Student: The target is acylphosphatase, and the binder, a nanobody, covers a patch of it made from a glycine-rich loop, the start of the helix that follows, and the strand and tail at the chain's far end. What is there to hold on to? The sequences come first.
Target, acylphosphatase: MGRKSIKARIIGSVQGVGFRWHIYTKAKNLGLRGYVRNLKDGTVEAVFSGDDDKVEKMLEHCYKGPSYALVNRVDIENVDKVSEKGFEIRL
Starting nanobody: EVKLVESGGGLVQPGGSLRLSCAASGSITVYVLMGWYRQTPGKQRDLVADIAYGGDTNYGDSVKGRFTISRDNTKNTVYLQMNSLKPEDTAVYYCYGMGRLDDVYWGQGTQVTVSS

Computed backbone of the complex, before any changes:
Amino acid sequence: MGRKSIKARIIGSVQGVGFRWHIYTKAKNLGLRGYVRNLKDGTVEAVFSGDDDKVEKMLEHCYKGPSYALVNRVDIENVDKVSEKGFEIRL
Amino acid sequence: EVKLVESGGGLVQPGGSLRLSCAASGSITVYVLMGWYRQTPGKQRDLVADIAYGGDTNYGDSVKGRFTISRDNTKNTVYLQMNSLKPEDTAVYYCYGMGRLDDVYWGQGTQVTVSS
């Protein structure tokens, strides 16, 4: 029953395809804290904090993406703290 | 063409209340998320509150407990009940709506001023 916090960078054809909403709904259902946002370089950045098994399930959702996304790669790094109390989309 | 139109802003004394409304019109029939950001001069827009089509809500820390967001999905209209207003709540309030493909639409903004 471990917990972890990660930052994911999702690379591909991933903006304008409903990816932020896809991540938001999955993260909420899994009880994860953090955020998701679009970056200017065309990637999607997300931070997830919660139980290890829930974070791993969330990563499965990131690799798959919504129907119209093409996910080429997901870069993952561990992070120390997540200040968010819930999960939010940052515009 | 999609239009979001805010109403209900104005001048109010500290401790007072206002109710903002935002009605969306145009080709979008379902907004997966609707909500409000606010902005003071020289600062970035901050999340005030948003509400998902299914009713899940999210609030900025500074407004939790004082503001209540709701929506009418049949009218594509989102509401913000603002109670116990403080001078720090003074800002331009922008309505937004997010469509199914992560497409985001903004209103023109409505001024809320809380002043003694």
């Amino acid at each position: 029953m471990g917990r972890k916090s990660i930052k994911a960078r999702i690379i591909g054809s991933v903006q304008g395809v409903g990816f932020r909403w896809h991540i938001y709904t999955k993260a909420k259902n899994l009880g994860l804290r953090g955020y998701v946002r679009n970056l200017k370089d065309g990637t999607v950045e997300a931070v997830f904090s919660g139980d290890d098994d829930k974070v791993e399930k969330m990563l499965e959702h990131c690799y798959k993406g919504p129907s119209y996304a093409l996910v080429n790669r997901v870069d993952i790094e561990n992070v120390d703290k997540v200040s968010e109390k819930g999960f939010e989309i940052r515009l | 063409e999609v239009k979001l139109v805010e109403s209900g802003g104005g001048l109010v004394q500290p401790g007072g209340s206002l109710r903002l409304s935002c009605a969306a019109s145009g080709s979008i029939t379902v907004y997966v998320l609707m909500g409000w950001y606010r902005q003071t001069p020289g600062k970035q827009r901050d999340l005030v509150a948003d509400i998902a089509y299914g009713g899940d809500t999210n609030y900025g820390d500074s407004v939790k407990g004082r503001f209540t967001i709701s929506r009418d999905n049949t009218k594509n209209t989102v509401y913000l009940q603002m109670n116990s207003l403080k001078p720090e709540d003074t800002a331009v309030y922008y309505c937004y709506g997010m469509g199914r493909l992560d497409d985001v639409y903004w209103g023109q903004g409505t001024q809320v001023t809380v002043s003694s």

Tutor: Mostly a greasy surface with one strong charge. Residues are counted straight along each chain, not by an antibody scheme. The target offers Trp21 on the helix, Ile89 on the strand, Leu91 at the tail, and the positive Arg20 beside Gly18. In the starting model, the binder's Val32, Leu33 and Ala52 rest on Trp21, its Tyr96, Val104 and Trp106 cover Leu91, and its Asp102 forms a salt bridge with Arg20. Both the complexes and the binding outcomes here are computed from models, not measured.

Student: The first round pairs p.Val32Ile in CDR1 with p.Asp102Tyr in CDR3. What's the predicted binding verdict?

Tutor: Unfavorable: much weaker predicted binding, so the starting design remains the incumbent. Asp102 had paired with the target's Arg20 and also touched Gly18. Tyrosine carries no negative charge, so losing that salt bridge probably hurts. Neither new side chain can be placed with confidence, and the round can't separate the two substitutions.

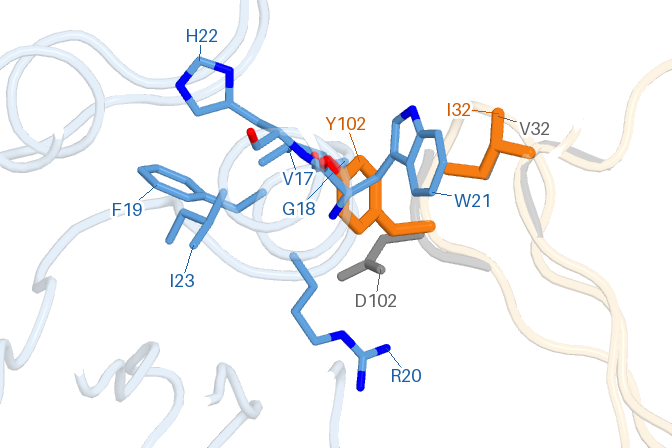
p.Val32Ile and p.Asp102Tyr, old side chains gray, new ones orange and target residues blue, including Arg20 and Trp21, with the variant laid onto the earlier design's pose. Here and below, any dashes link polar atoms that lie close in one sampled model; the text goes by what most predictions agree on, which may be fewer bonds.

Student: Next, p.Val32Phe alone. Is its modelled effect on interface affinity enhancing, neutral, or detrimental?

Tutor: Detrimental, by prediction, and the incumbent stays. Phe32 still lies against the target's Trp21, as Val32 did, and the binder's Met98 even gains a contact there. The contacts therefore don't explain the loss; the larger ring may simply be too bulky for this spot.

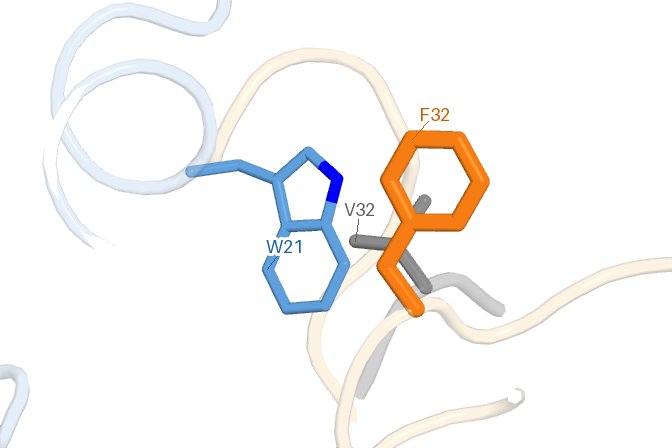
p.Val32Phe beside the target's Trp21.

Student: What consequence does p.Leu33Trp, also in CDR1, have for the predicted binding?

Tutor: Binding is expected to become weaker, and the incumbent is kept. Leu33 had a greasy contact with the target's Trp21, but the model can't settle the new tryptophan in a reliable position. Its much greater size is the likely problem.

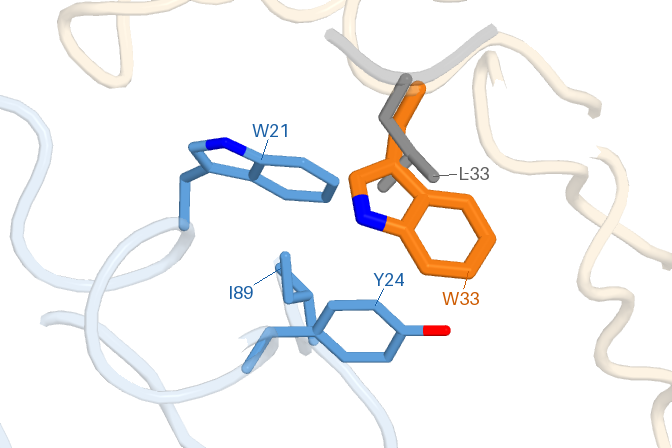
p.Leu33Trp near the target's Trp21, Tyr24 and Ile89.

Student: And p.Leu33Tyr, at the same position? What's the predicted verdict?

Tutor: Unfavorable: much weaker binding is predicted, so the incumbent is unchanged. The leucine's contact with Trp21 is again replaced by a side chain of uncertain placement. Tyrosine is also bulkier than leucine, and it brings a polar hydroxyl to a greasy contact, which may add to the cost.

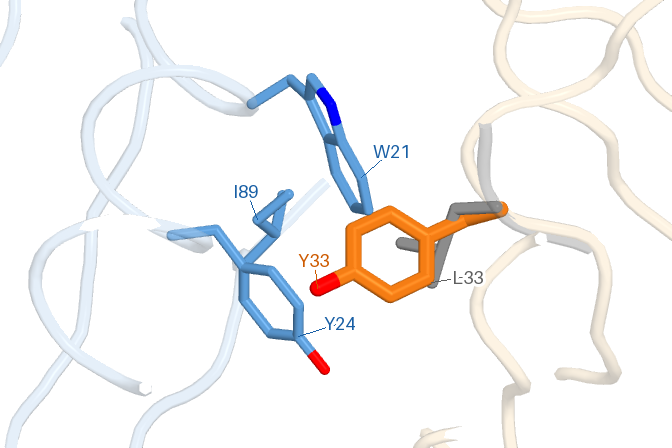
p.Leu33Tyr near the target's Trp21, Tyr24 and Ile89, with the variant laid onto the earlier design's pose.

Student: Now p.Val32Gly in CDR1 together with p.Ala52Ile in CDR2. Enhancing, neutral, or detrimental in the model?

Tutor: Detrimental, with a large predicted loss; neither substitution is carried forward. Val32 and Ala52 both touched the target's Trp21. Glycine has no side chain to cover that ring, while isoleucine adds bulk at 52. Either could be responsible, and neither residue's new position is clear.

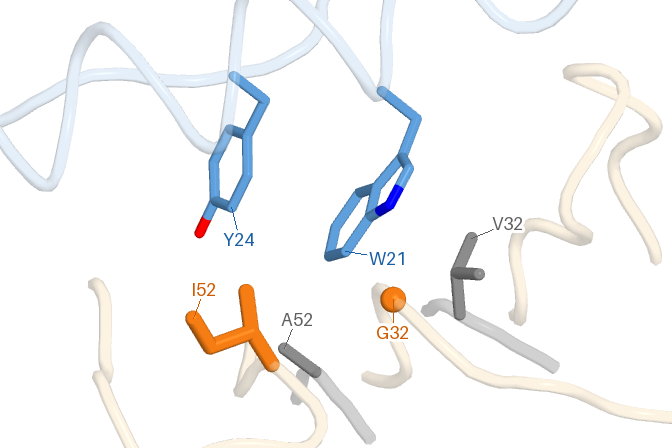
p.Val32Gly and p.Ala52Ile near the target's Trp21 and Tyr24.

Student: What consequence do p.Ala52Thr in CDR2 and p.Asp102Arg in CDR3 have together for predicted binding?

Tutor: Binding becomes much weaker in the prediction, and the incumbent stands. At 102, a negative partner for the target's Arg20 becomes a positive one, so repulsion probably replaces attraction. Ala52 also gives up its contact with Trp21 for a threonine the model can't place well, so its share of the loss remains unknown.

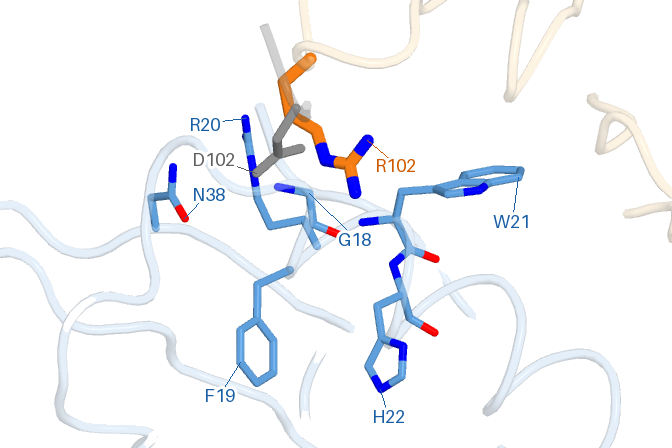
p.Asp102Arg near the target's Gly18, Arg20 and Trp21.

Student: The next pair is p.Asp50Glu in CDR2 and p.Tyr96Ala in CDR3. What's the predicted verdict?

Tutor: Favorable: much stronger predicted binding, so both substitutions are carried forward in a new incumbent. Asp50 only grazed the target's Tyr24, whereas Glu50 hydrogen-bonds to the backbone of Leu91. Tyr96 had covered Leu91; Ala96 has no steady contact. The whole binder also shifts: Val32 now reaches Ile89, Leu33 reaches Leu91, and Ala52 trades Trp21 for Tyr24. Trimming the tyrosine may have made room for this, but the pair was only tested together.

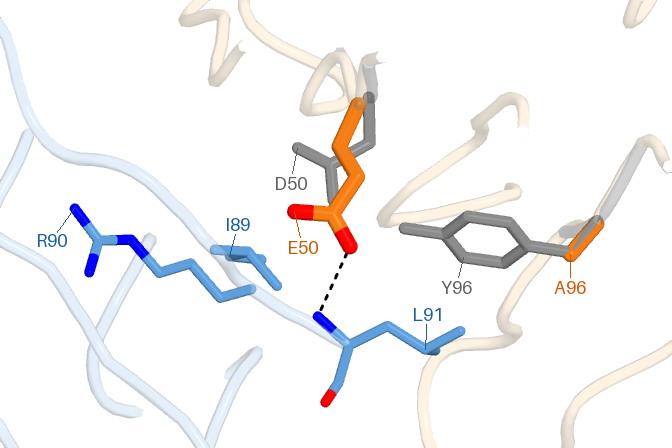
p.Asp50Glu and p.Tyr96Ala near the target's Ile89, Arg90 and Leu91, with the old binder laid onto the new pose.

Student: On that incumbent, how would you classify p.Leu33Ser with p.Asp102Gly: enhancing, neutral, or detrimental?

Tutor: Detrimental, and strongly so by prediction; both are dropped. In the shifted pose, Leu33 covers the target's Ile89, Arg90 and Leu91, while Asp102 bridges to Arg20 and hydrogen-bonds to the backbone of Gly16, Val17 and Gly18. Serine and glycine keep only faint contacts, and Glu50 loses its bond to Leu91. Lost greasy surface and lost charge both plausibly matter, in unknown proportion.

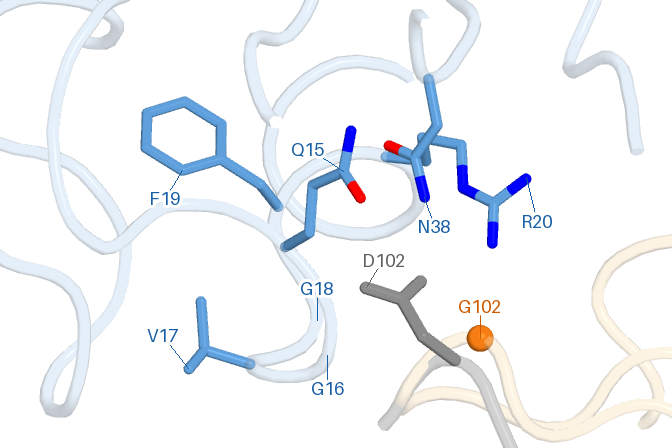
p.Asp102Gly near the target's Gly16, Val17, Gly18 and Arg20.

Student: What consequence does p.Val32Ala have for the predicted binding?

Tutor: Binding becomes stronger in the prediction, and Ala32 joins the incumbent. Val32 touched the target's Trp21 and Ile89, while Ala32 keeps only Trp21. A lost contact doesn't explain a gain, though the smaller side chain may fit more comfortably against the ring.

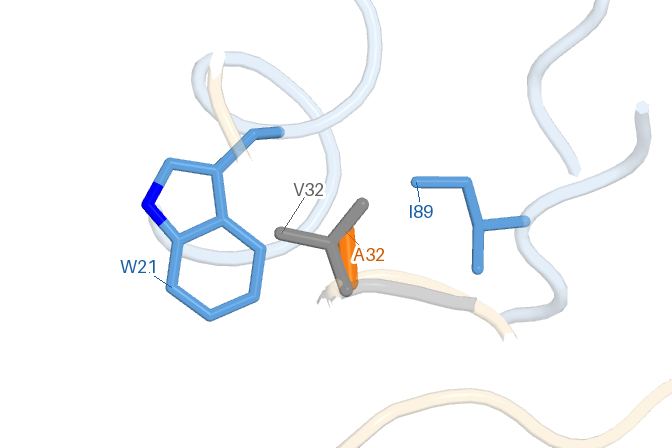
p.Val32Ala near the target's Trp21 and Ile89.

Student: Next come p.Val30Ile in CDR1 and p.Glu50Asp in CDR2. What's the predicted verdict?

Tutor: Unfavorable: much weaker predicted binding, so Val30 and Glu50 stay. Val30 had touched Trp21, and Glu50 had covered Arg90 and bonded to the backbone of Leu91. Neither replacement holds a steady contact, and the binder's Asn58 also lets go of Arg90. Aspartate keeps the charge but is shorter, so it may not reach; the isoleucine could share the blame.

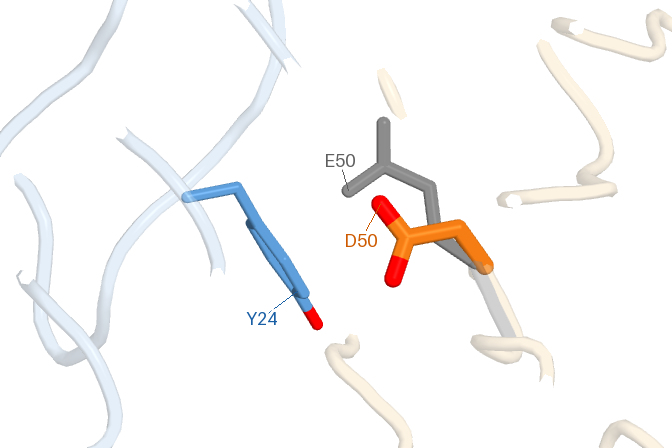
p.Glu50Asp near the target's Tyr24, with the old binder laid onto the new pose.

Student: And p.Leu33Pro on its own? Enhancing, neutral, or detrimental?

Tutor: Detrimental, with a large predicted drop; the incumbent keeps Leu33. The leucine's contacts with the target's Ile89, Arg90 and Leu91 give way to a proline without a dependable position. Proline is rigid and may disturb the loop, and here no second substitution clouds the result.

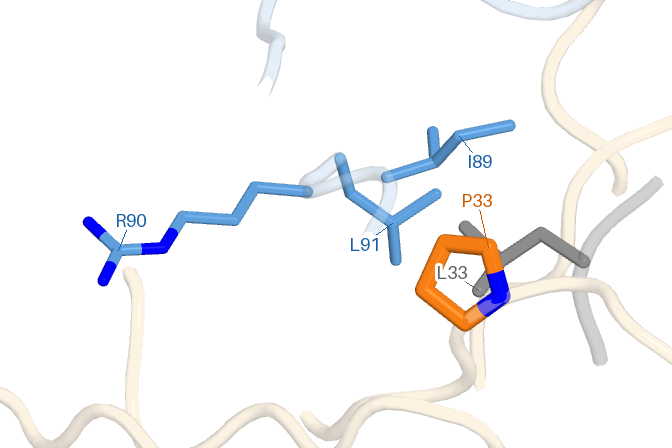
p.Leu33Pro near the target's Ile89, Arg90 and Leu91.

Student: What consequence do p.Ala32Phe in CDR1 and p.Gly55Leu in CDR2 have for predicted binding?

Tutor: Binding becomes much weaker in the model, and neither is kept. Ala32 rested on the target's Trp21, while Gly55 only brushed Tyr24. Both replacements are far larger, and the model is unsure where either goes. Crowding is a reasonable guess, but the round can't say at which position.

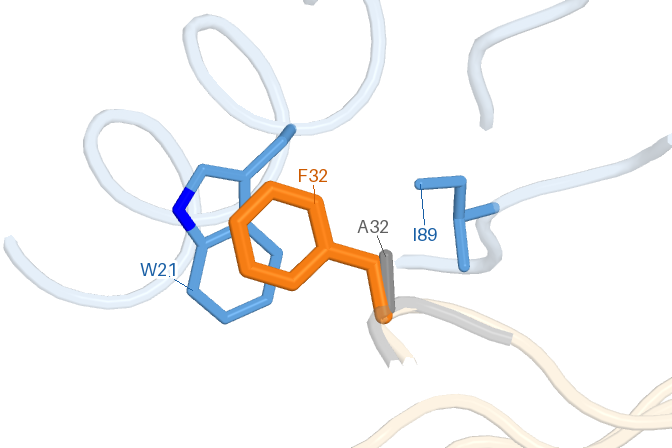
p.Ala32Phe near the target's Trp21 and Ile89, with the variant laid onto the earlier design's pose.

Student: Now p.Asn58Leu in CDR2 with p.Arg100Gly in CDR3. What's the predicted verdict?

Tutor: Unfavorable: much weaker predicted binding, and the incumbent holds. Asn58 sat against the target's charged Glu88 and Arg90, a setting where greasy leucine is probably a poor substitute. Arg100 lay on Trp21, and glycine has no side chain to do that. The two losses can't be told apart.

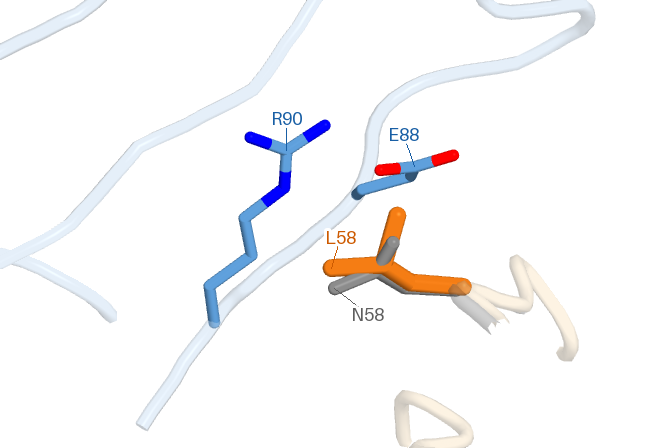
p.Asn58Leu near the target's Glu88 and Arg90, with the variant laid onto the earlier design's pose.

Student: How does the model classify p.Ala52Phe in CDR2 plus p.Leu101Asn in CDR3: enhancing, neutral, or detrimental?

Tutor: Detrimental, again by a large predicted margin; both are left out. Phe52 still touches the target's Tyr24 and Ile89, as Ala52 did, and residue 101 still only skims Gly16, Val17 and Gly18. But the binder shifts. Tyr53 leaves Trp21, Gly54 loses its backbone hydrogen bond to Tyr24, and Glu50 swaps the backbone of Leu91 for that of Ile89. Asn58 and Asp102 gain contacts that evidently don't compensate. The bulk of Phe52 may force the shift, though that isn't isolated.

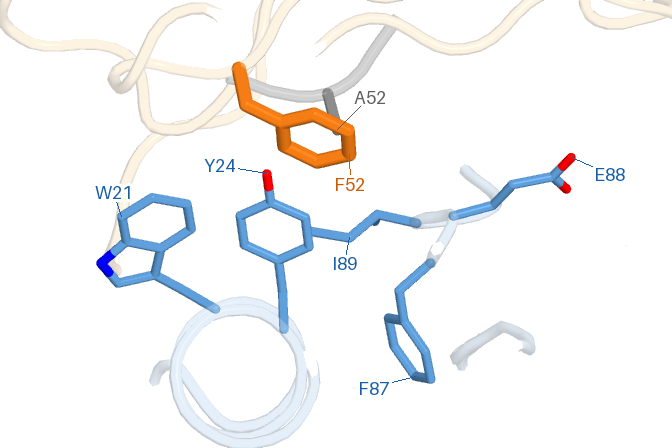
p.Ala52Phe near the target's Trp21, Tyr24 and Ile89.

Student: What consequence do p.Gly54Leu in CDR2 and p.Leu101Phe in CDR3 have for predicted binding?

Tutor: Binding becomes stronger in the prediction, and both enter the incumbent. Leu54 keeps the backbone hydrogen bond to the target's Tyr24 and adds side-chain contact with Tyr24 and Lys28, so extra greasy cover may help. Phe101 grazes the same glycine loop as before. Asp56 gains Tyr24, while Asn58 loses Arg90. Leu54 shows the clearer change, but the pair shares the credit.

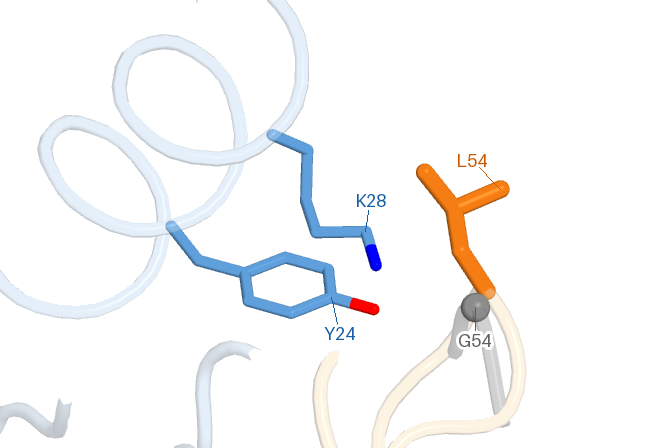
p.Gly54Leu near the target's Tyr24 and Lys28.

Student: And p.Phe101Tyr in CDR3? What's the predicted verdict?

Tutor: Indifferent: no real change is predicted, so the incumbent keeps Phe101. Tyr101 skims Gly16, Val17 and Gly18 just as the phenylalanine did. The added hydroxyl finds no new partner, which fits the flat result.

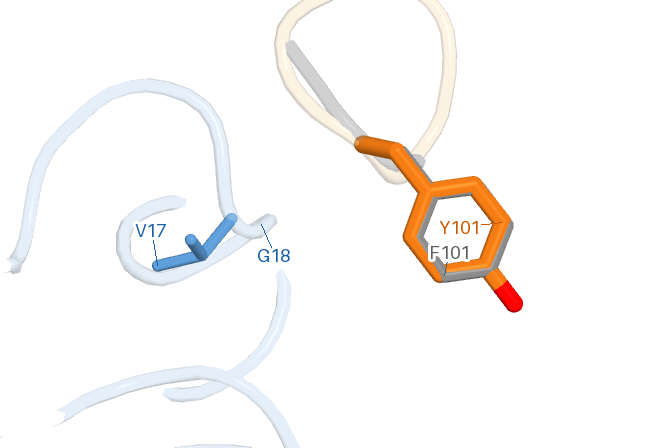
p.Phe101Tyr near the target's Val17 and Gly18.

Student: So which design ends up best overall?

Tutor: The incumbent that carries Ala32, Glu50, Leu54, Ala96 and Phe101. Its predicted binding is far stronger than the starting design's, and its modelled interface is confident.
Final nanobody: EVKLVESGGGLVQPGGSLRLSCAASGSITVYALMGWYRQTPGKQRDLVAEIAYLGDTNYGDSVKGRFTISRDNTKNTVYLQMNSLKPEDTAVYYCAGMGRFDDVYWGQGTQVTVSS

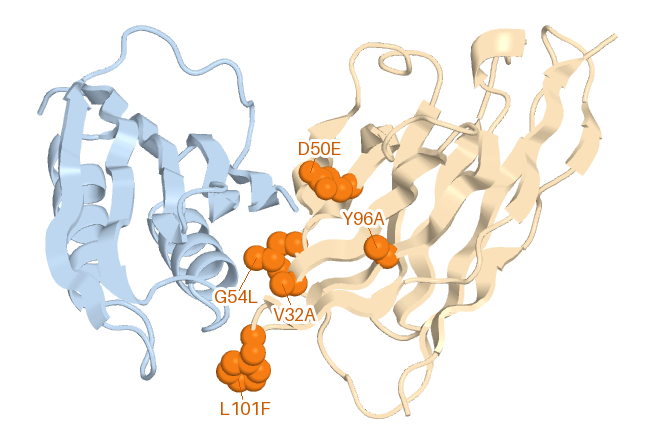
The whole final complex, target pale blue and binder pale orange, with the side chains that differ from the start as orange spheres.

Student: What does this target want from a binder, then?

Tutor: The predictions favor four things. First, keep a medium-sized greasy side chain at 33: leucine covers Ile89 and Leu91, and tryptophan, tyrosine and proline each lose on their own. Second, stay small where CDR1 and CDR2 meet the target: alanine at 32 beats valine on Trp21, and phenylalanine there loses to valine. Alanine at 52 also looks best, though its larger replacements were only tried in pairs.

Third, keep a negative charge at 102 for Arg20 and the glycine-loop backbone. Tyrosine, arginine and glycine all accompany large losses, though always with a second substitution. Fourth, cover the helix: leucine at 54 lies on Tyr24 and Lys28, and Asp56 forms a salt bridge with Lys28.

Treat the rest more cautiously. Glutamate at 50 arrives with a large gain and its shortening with a large loss, but both came in pairs, and it isn't among the final model's listed contacts. Asn58 beside Glu88 and Arg100 on Trp21 seem worth keeping, although they were only replaced together. Position 101 tolerates phenylalanine or tyrosine equally. What to avoid is bulk against Trp21 at 32, polar or rigid replacements at 33, and loss of the acid facing Arg20.